# Side-chain substitutions in a sulfurtransferase minibinder

The target is a sulfurtransferase from Betaproteobacteria.

Target sequence: MVEQMDGATVAEARANELAKAVFLDVREPWEFDLARIENSVNIPMSTLVSRVEEVRALQQAADSTSIAPIVVICHHGVRSLQCANFLSKHGLDRLINLSGGIAAWSARVDPTVPQY

Starting binder: SEERKEELIEKNLELIGLYFKGDASEELIEEMKEEGREVLENGTIEEIEQANRKLYRDYMELKRQ

A model of the two together, with the target as the first chain:
């Protein structure tokens, strides 16, 4: 099951539960170039279906005692939920959809991230 | 209306079909489309319209580049 979290919850959780989370941006490169959440990784939805193992590798810690959560990001939270559900059906765990996407994040959490 | 919503969802899935590139298998593409249908069926018409506008822009940008 994919968990939904809004930007305020994600931002607060980065100090603890999500300290090691990977921010996975599934938008196309042109969108990623315009605006991004700092330190996010871009694997576009258009290629994600054949790159599941790359995503699984993002969750691997060096000591492998637990897996890192992944926060999946798109512009408004629709494509990213679709992608997160796909990944979940392919066996990935600890998946979180950023509710409202980078648009809501820009509006409510970090105004230095551009709107477009 | 239910008919309007279904039309918009069908349009979304057509756009997604044009969107996937490279060596992605038809099976994986269909799996992703089914997840998309599920998400959109739980959404509002406005959310689906926004999603369609985004995909159309993505498609046009890829075509120009």
């Amino acid at each position: 099951m994919v968990e939904q979290m809004d930007g305020a919850t994600v931002a607060e959780a980065r100090a603890n539960e999500l300290a090691k989370a990977v921010f996975l941006d599934v938008r196309e490169p042109w969108e990623f170039d315009l605006a991004r959440i700092e330190n996010s990784v871009n694997i576009p939805m258009s290629t994600l279906v054949s790159r599941v193992e790359e995503v699984r590798a993002l969750q691997q810690a060096a000591d492998s005692t637990s897996i890192a959560p992944i926060v999946v990001i798109c512009h408004h939270g629709v494509r990213s939920l679709q992608c997160a559900n796909f990944l979940s059906k392919h066996g990935l765990d600890r998946l979180i959809n950023l509710s409202g996407g980078i648009a809501a994040w820009s509006a409510r959490v970090d105004p230095t991230v551009p709107q477009y | 209306s239910e008919e309007r919503k279904e039309e918009l969802i069908e349009k979304n899935l057509e756009l997604i079909g044009l969107y996937f590139k490279g060596d992605a298998s038809e099976e994986l593409i269909e799996e992703m489309k089914e997840e998309g249908r599920e998400v959109l069926e739980n959404g509002t018409i406005e959310e689906i319209e926004q999603a369609n506008r985004k995909l159309y822009r993505d498609y046009m940008e890829l075509k120009r580049q």

None of these binders has been made or tested; all structures and binding effects are predictions.

1. With glutamate 35 to alanine and lysine 54 to glutamate, the binder likely ranks far above the starting design. On binder helix 3, Lys54 pairs with target Glu31 but lies near the like-charged Arg79; Glu54 forms a salt bridge with that arginine instead. On helix 2, Ala35 gives up a salt bridge to target Lys89 and gains a backbone hydrogen bond to Asn85. Relief of repulsion is a plausible cause, though neither substitution is isolated. This candidate becomes the current lead.

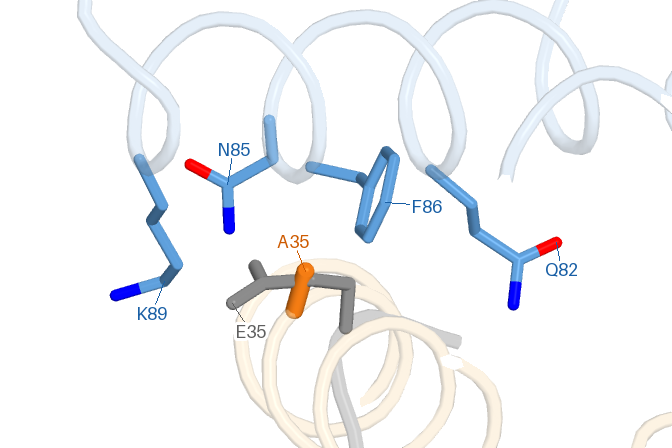
Glutamate 35 (gray) to alanine (orange), with target Gln82, Asn85, Phe86 and Lys89 in blue. These views use one predicted model apiece and draw its polar contacts as dashes; the text counts only contacts that most of the models share.

2. If we change lysine 11 to alanine, we expect steady binding. Neither side chain at this helix 1 position keeps contact with the target, which probably explains the indifference. The current lead stands.

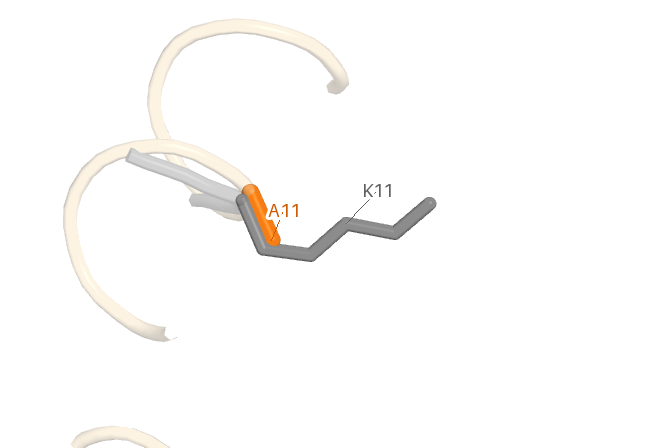
Lysine 11 to alanine, with no target residue near enough to draw.

3. The predicted affinity of the aspartate 23 to arginine variant, set against the current lead, comes out ahead. Asp23, in the binder's first loop, has no stable partner, and Arg23 only grazes target Ser46. Binder Met32 also shifts from target Met45 to Gln82, but these small changes do not clearly explain the gain. Arg23 is carried forward.

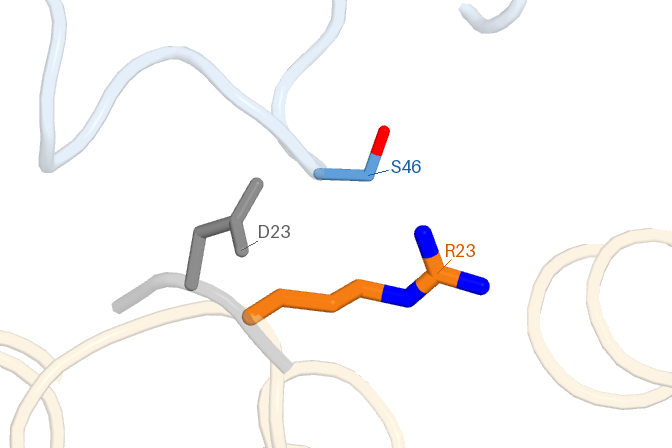
Aspartate 23 to arginine, beside target Ser46.

4. Changing asparagine 12 to histidine and alanine 24 to phenylalanine seems to diminish predicted affinity. His12 preserves a hydrogen bond to target Gln82, while Phe24 spreads over target Ser46, Val49 and Ser50, where alanine only brushes the valine. However, binder Tyr19 loses its contact with target Met45 and its hydrogen bond to the Ser46 backbone, so bulk in the loop may displace helix 1. Neither substitution is kept.

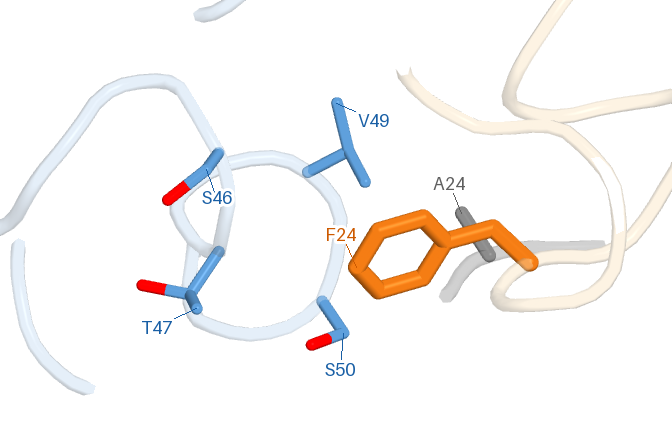
Alanine 24 to phenylalanine, with target Ser46, Thr47, Val49 and Ser50.

5. With phenylalanine 20 to arginine, methionine 32 to tyrosine and arginine 57 to isoleucine, the binder likely ranks far below the current lead. In the lead, Phe20 and Met32 cover a largely hydrophobic target patch including Met45, Val49 and Phe86, and Arg57 pairs with target Glu31. The candidate cannot be placed reliably, so its contacts are unknown. A charge and a bulky ring may suit that patch poorly. All three substitutions are dropped.

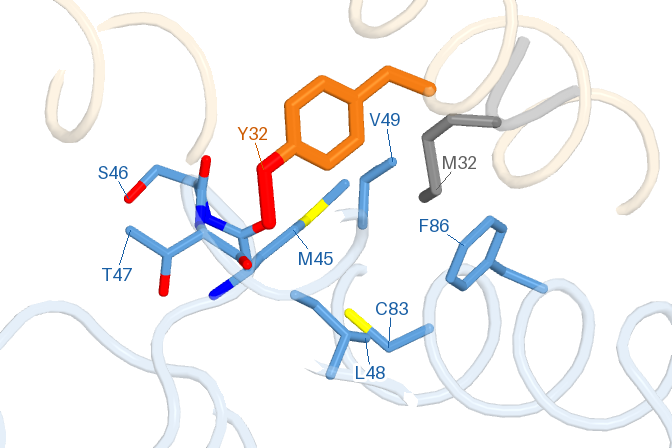
Methionine 32 to tyrosine, near target Met45, Val49, Cys83 and Phe86.

6. If we change methionine 32 to isoleucine and glutamate 54 to leucine, we expect much looser binding. Ile32 still meets target Val49 and Phe86 but no longer reaches Gln82. Leu54 rests against target Arg79 without the glutamate's salt bridge or its hydrogen bond to His76. Branching at 32, a greasy group beside a charge at 54, or both could be responsible. The current lead is retained.

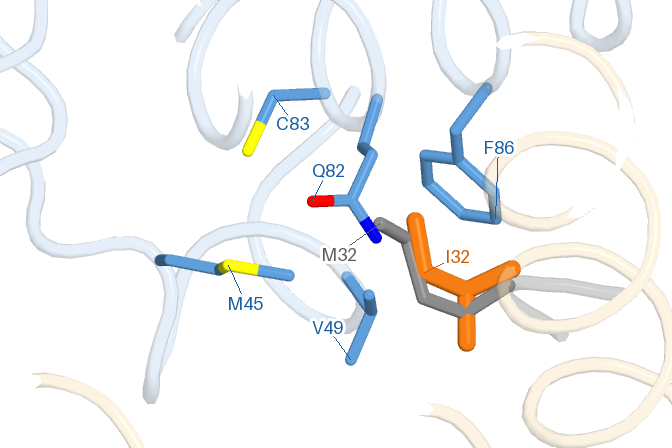
Methionine 32 to isoleucine, near target Val49, Gln82 and Phe86.

7. The computed affinity of the variant with isoleucine 16 to methionine and glutamate 54 to glycine comes out even with the current lead. Met16, on helix 1, lies against target Gln82, which isoleucine scarcely reaches. Gly54 forfeits the polar bonds to target His76 and Arg79. Either methionine compensates or those bonds are dispensable. Neither substitution is adopted.

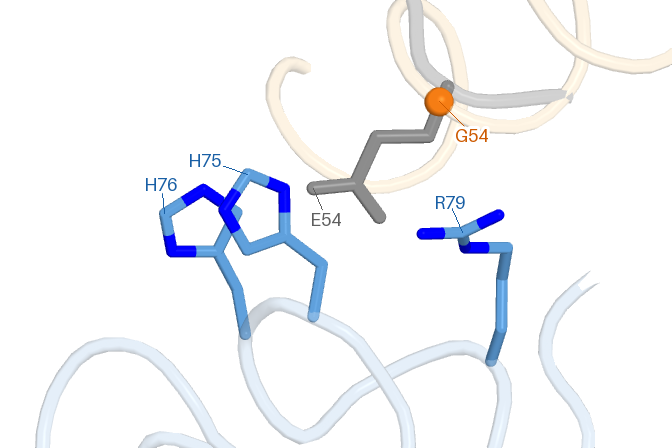
Glutamate 54 to glycine, with target His75, His76 and Arg79.

8. Changing valine 39 to isoleucine, arginine 57 to lysine and leucine 62 to tyrosine seems to leave predicted affinity intact. Like valine, Ile39 sits against target Leu81, Gln82 and Asn85. Lys57 lets go of target Trp30 and Glu31 but also escapes the like charge of Arg79, perhaps an even trade. Tyr62 loses only marginal contacts. The current lead is unchanged.

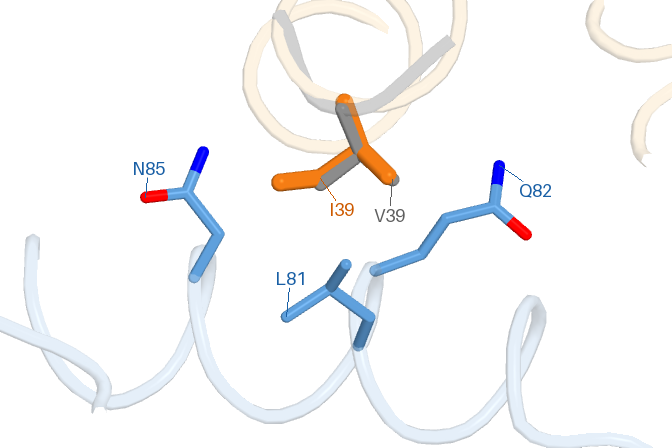
Valine 39 to isoleucine, with target Leu81, Gln82 and Asn85.

9. With phenylalanine 20 to leucine, glycine 43 to valine and glutamate 54 to aspartate, the binder likely ranks above the current lead. The smaller Leu20 stays on target Ser46 and Val49, leaving Met45 to binder Ile16. Asp54 keeps the bonds to target His76 and Arg79 with a shorter side chain, and loop position 43 remains outside the interface. Helix 1 may seat better, but the credit cannot be divided. All three substitutions enter the lead.

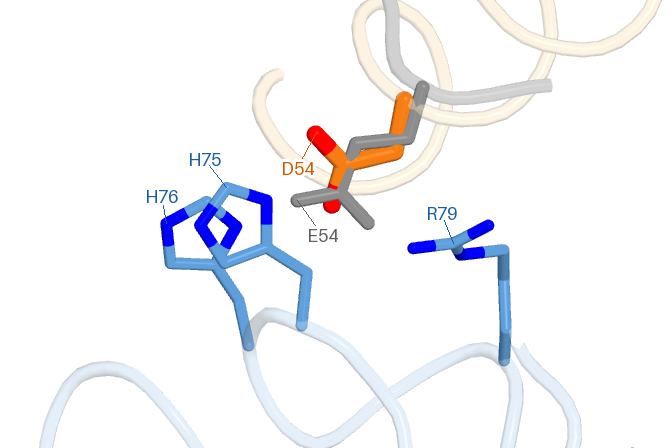
Glutamate 54 to aspartate, with target His75, His76 and Arg79.

10. If we change isoleucine 16 to leucine, we expect binding to hold steady. Both isomers contact target Met45. That methionine gains binder Met32 as a neighbor and loses binder Leu55, suggesting that hydrophobic contact is merely redistributed. Ile16 stays.

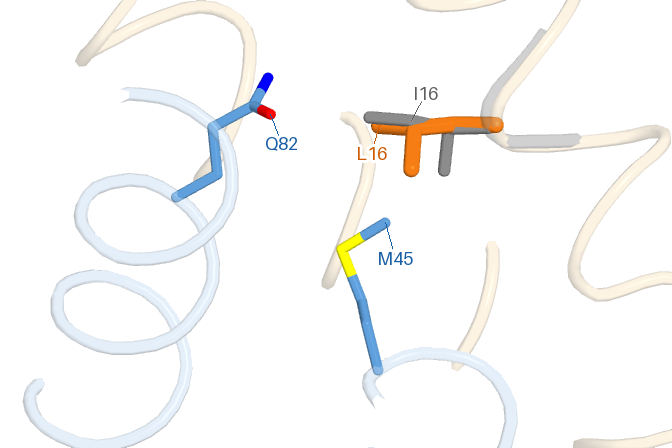
Isoleucine 16 to leucine, beside target Met45 and Gln82.

11. The predicted affinity of the variant with alanine 24 to serine, glutamine 50 to asparagine and leucine 55 to proline comes out far behind the current lead. Ser24 remains peripheral, and the shorter Asn50 loses a hydrogen bond to target His76, as does binder Asp54. Whereas Leu55 lies against target Met45 and Arg79, Pro55 meets target Trp30 and Glu31. Proline lacks the backbone hydrogen a helix needs and may distort helix 3, though its effect is not isolated. The candidate is set aside.

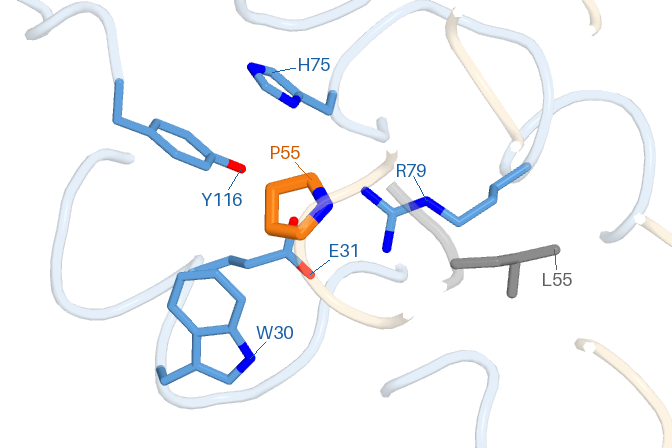
Leucine 55 to proline, the old binder overlaid on the new pose, near target Trp30, Glu31 and Arg79.

12. Changing tyrosine 19 to threonine and leucine 28 to isoleucine seems to preserve modelled affinity. Thr19 surrenders the tyrosine's hydrogen bonds to target Glu28 and the Ser46 backbone, along with its packing against Met45. On helix 2, Ile28 settles more closely than leucine onto target Val49 and Phe86, possibly offsetting the loss. The current lead stands.

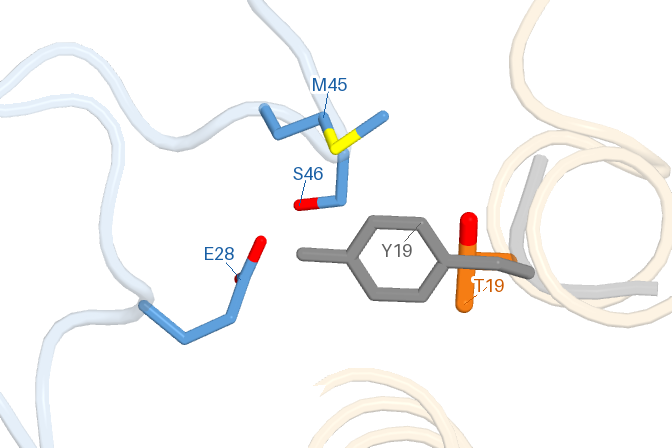
Tyrosine 19 to threonine, with target Glu28, Met45 and Ser46.

13. With alanine 35 to serine and aspartate 54 to glutamate, the binder likely ranks alongside the current lead. Ser35 keeps the backbone hydrogen bond to target Asn85 but loses touch with Lys89. Glu54 engages target His76 and Arg79 as aspartate does, so the acid's length appears to matter little. Neither substitution is kept.

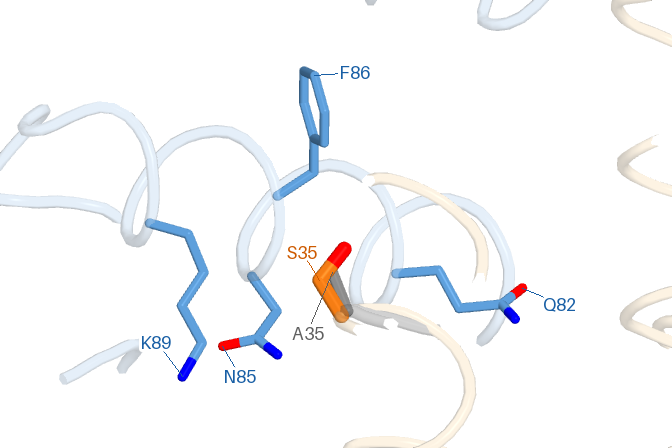
Alanine 35 to serine, with target Asn85, Phe86 and Lys89.

14. If we change glutamate 38 to tyrosine, we expect similar binding. From helix 2, Glu38 makes a hydrogen bond to target Asn85 and a salt bridge to Lys89, while Tyr38 only skims the asparagine. Those polar bonds evidently add little, perhaps because water competes for them. Glu38 stays.

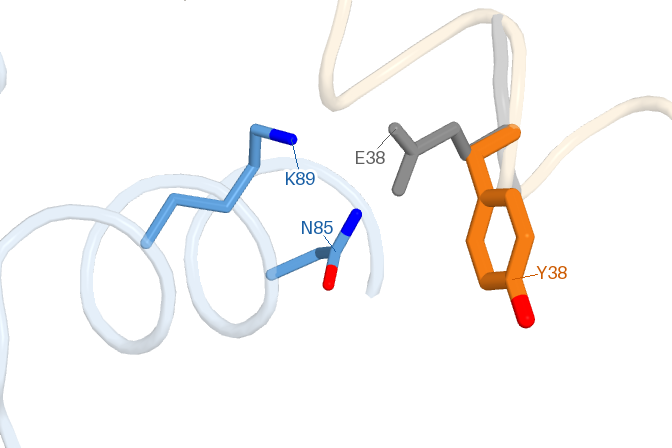
Glutamate 38 to tyrosine, beside target Asn85 and Lys89.

15. The computed affinity of the variant with tyrosine 19 to valine, alanine 35 to threonine and glutamate 61 to phenylalanine comes out even with the current lead. Val19 retains only target Ser46, again suggesting that the tyrosine's hydrogen bonds are expendable. Thr35 keeps the backbone bond to target Asn85 but leaves Phe86, and Phe61 rests on target Trp30 as glutamate does. None is carried forward.

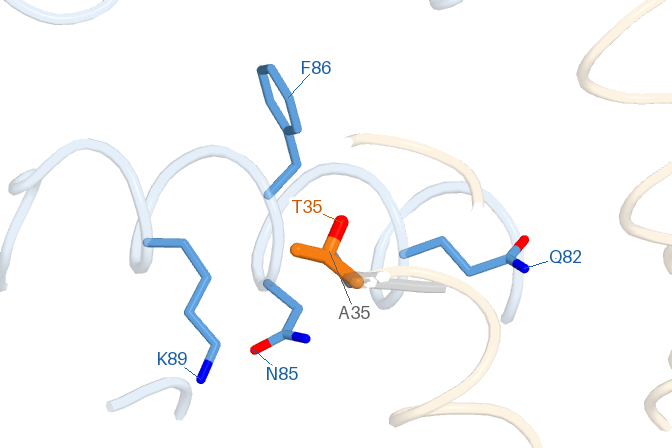
Alanine 35 to threonine, with target Asn85, Phe86 and Lys89.

16. Changing asparagine 12 to tyrosine and alanine 35 to serine seems to leave predicted affinity intact. Tyr12 keeps the hydrogen bond to target Gln82 and adds packing there, while Ser35 adds hydrogen bonds to target Asn85 and the nearby backbone. Binder Ile16 and Leu20, however, lose target Met45 and Val49 respectively, which may cancel the gains. The current lead is retained.

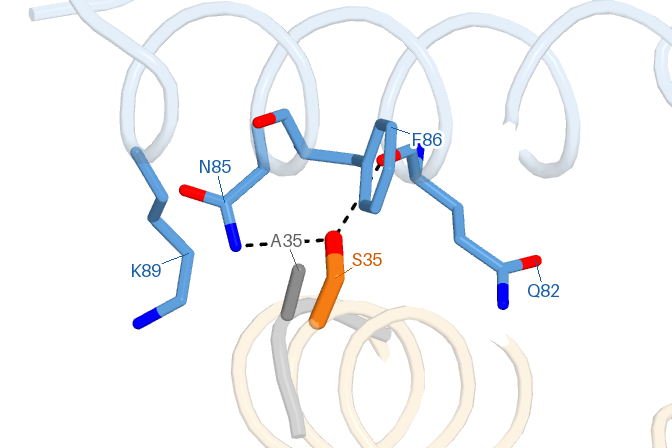
Alanine 35 to serine, with target Gln82, Asn85 and Phe86.

17. With alanine 51 to valine, the binder likely ranks level with the current lead. The larger side chain on helix 3 extends its contact from target Val78 to Arg79. Contacts with target Met45, His75 and Cys83 lapse elsewhere, so the bulk seems to be accommodated without net benefit. Ala51 stays.

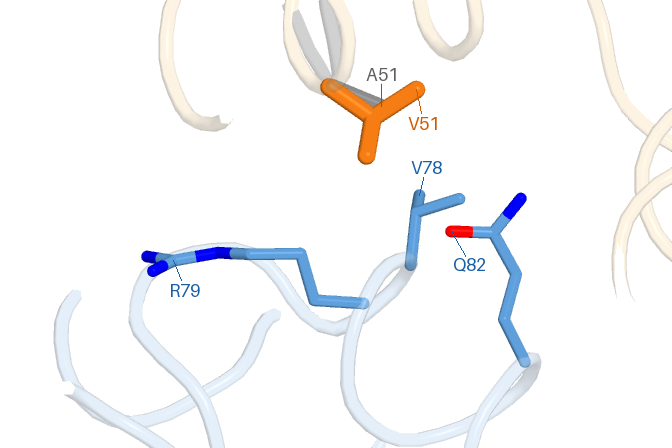
Alanine 51 to valine, with target Val78, Arg79 and Gln82.

The best design overall is candidate 9, which is predicted to bind far better than the start and has a confidently modelled interface. It differs from the start by Leu20, Arg23, Ala35, Val43 and Asp54.

Final binder: SEERKEELIEKNLELIGLYLKGRASEELIEEMKEAGREVLENVTIEEIEQANRDLYRDYMELKRQ

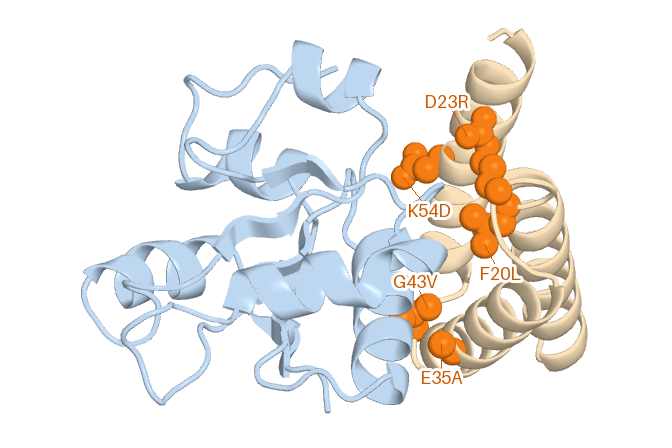
The final complex, with the target pale blue, the binder pale orange and the side chains that differ from the start as orange spheres.

The predictions favor a binder that covers target Met45, Val49 and Phe86 with nonpolar side chains, here Ile16, Leu20, Met32 and Leu55. Facing target His76 and Arg79, they favor polar partners: Gln50, Asp58 and an acid of either length at 54, although glycine is tolerated there in one combination. They also favor arginine at binder position 23 and a small residue at 35, against target Asn85. Binder positions 19, 38 and 61 are more permissive than their contacts suggest.

The warnings all come from combined substitutions and are therefore tentative. In the binder, the predictions argue against lysine or leucine at 54, proline within helix 3, arginine at 20, a large ring at 24, and a branched or aromatic replacement for Met32.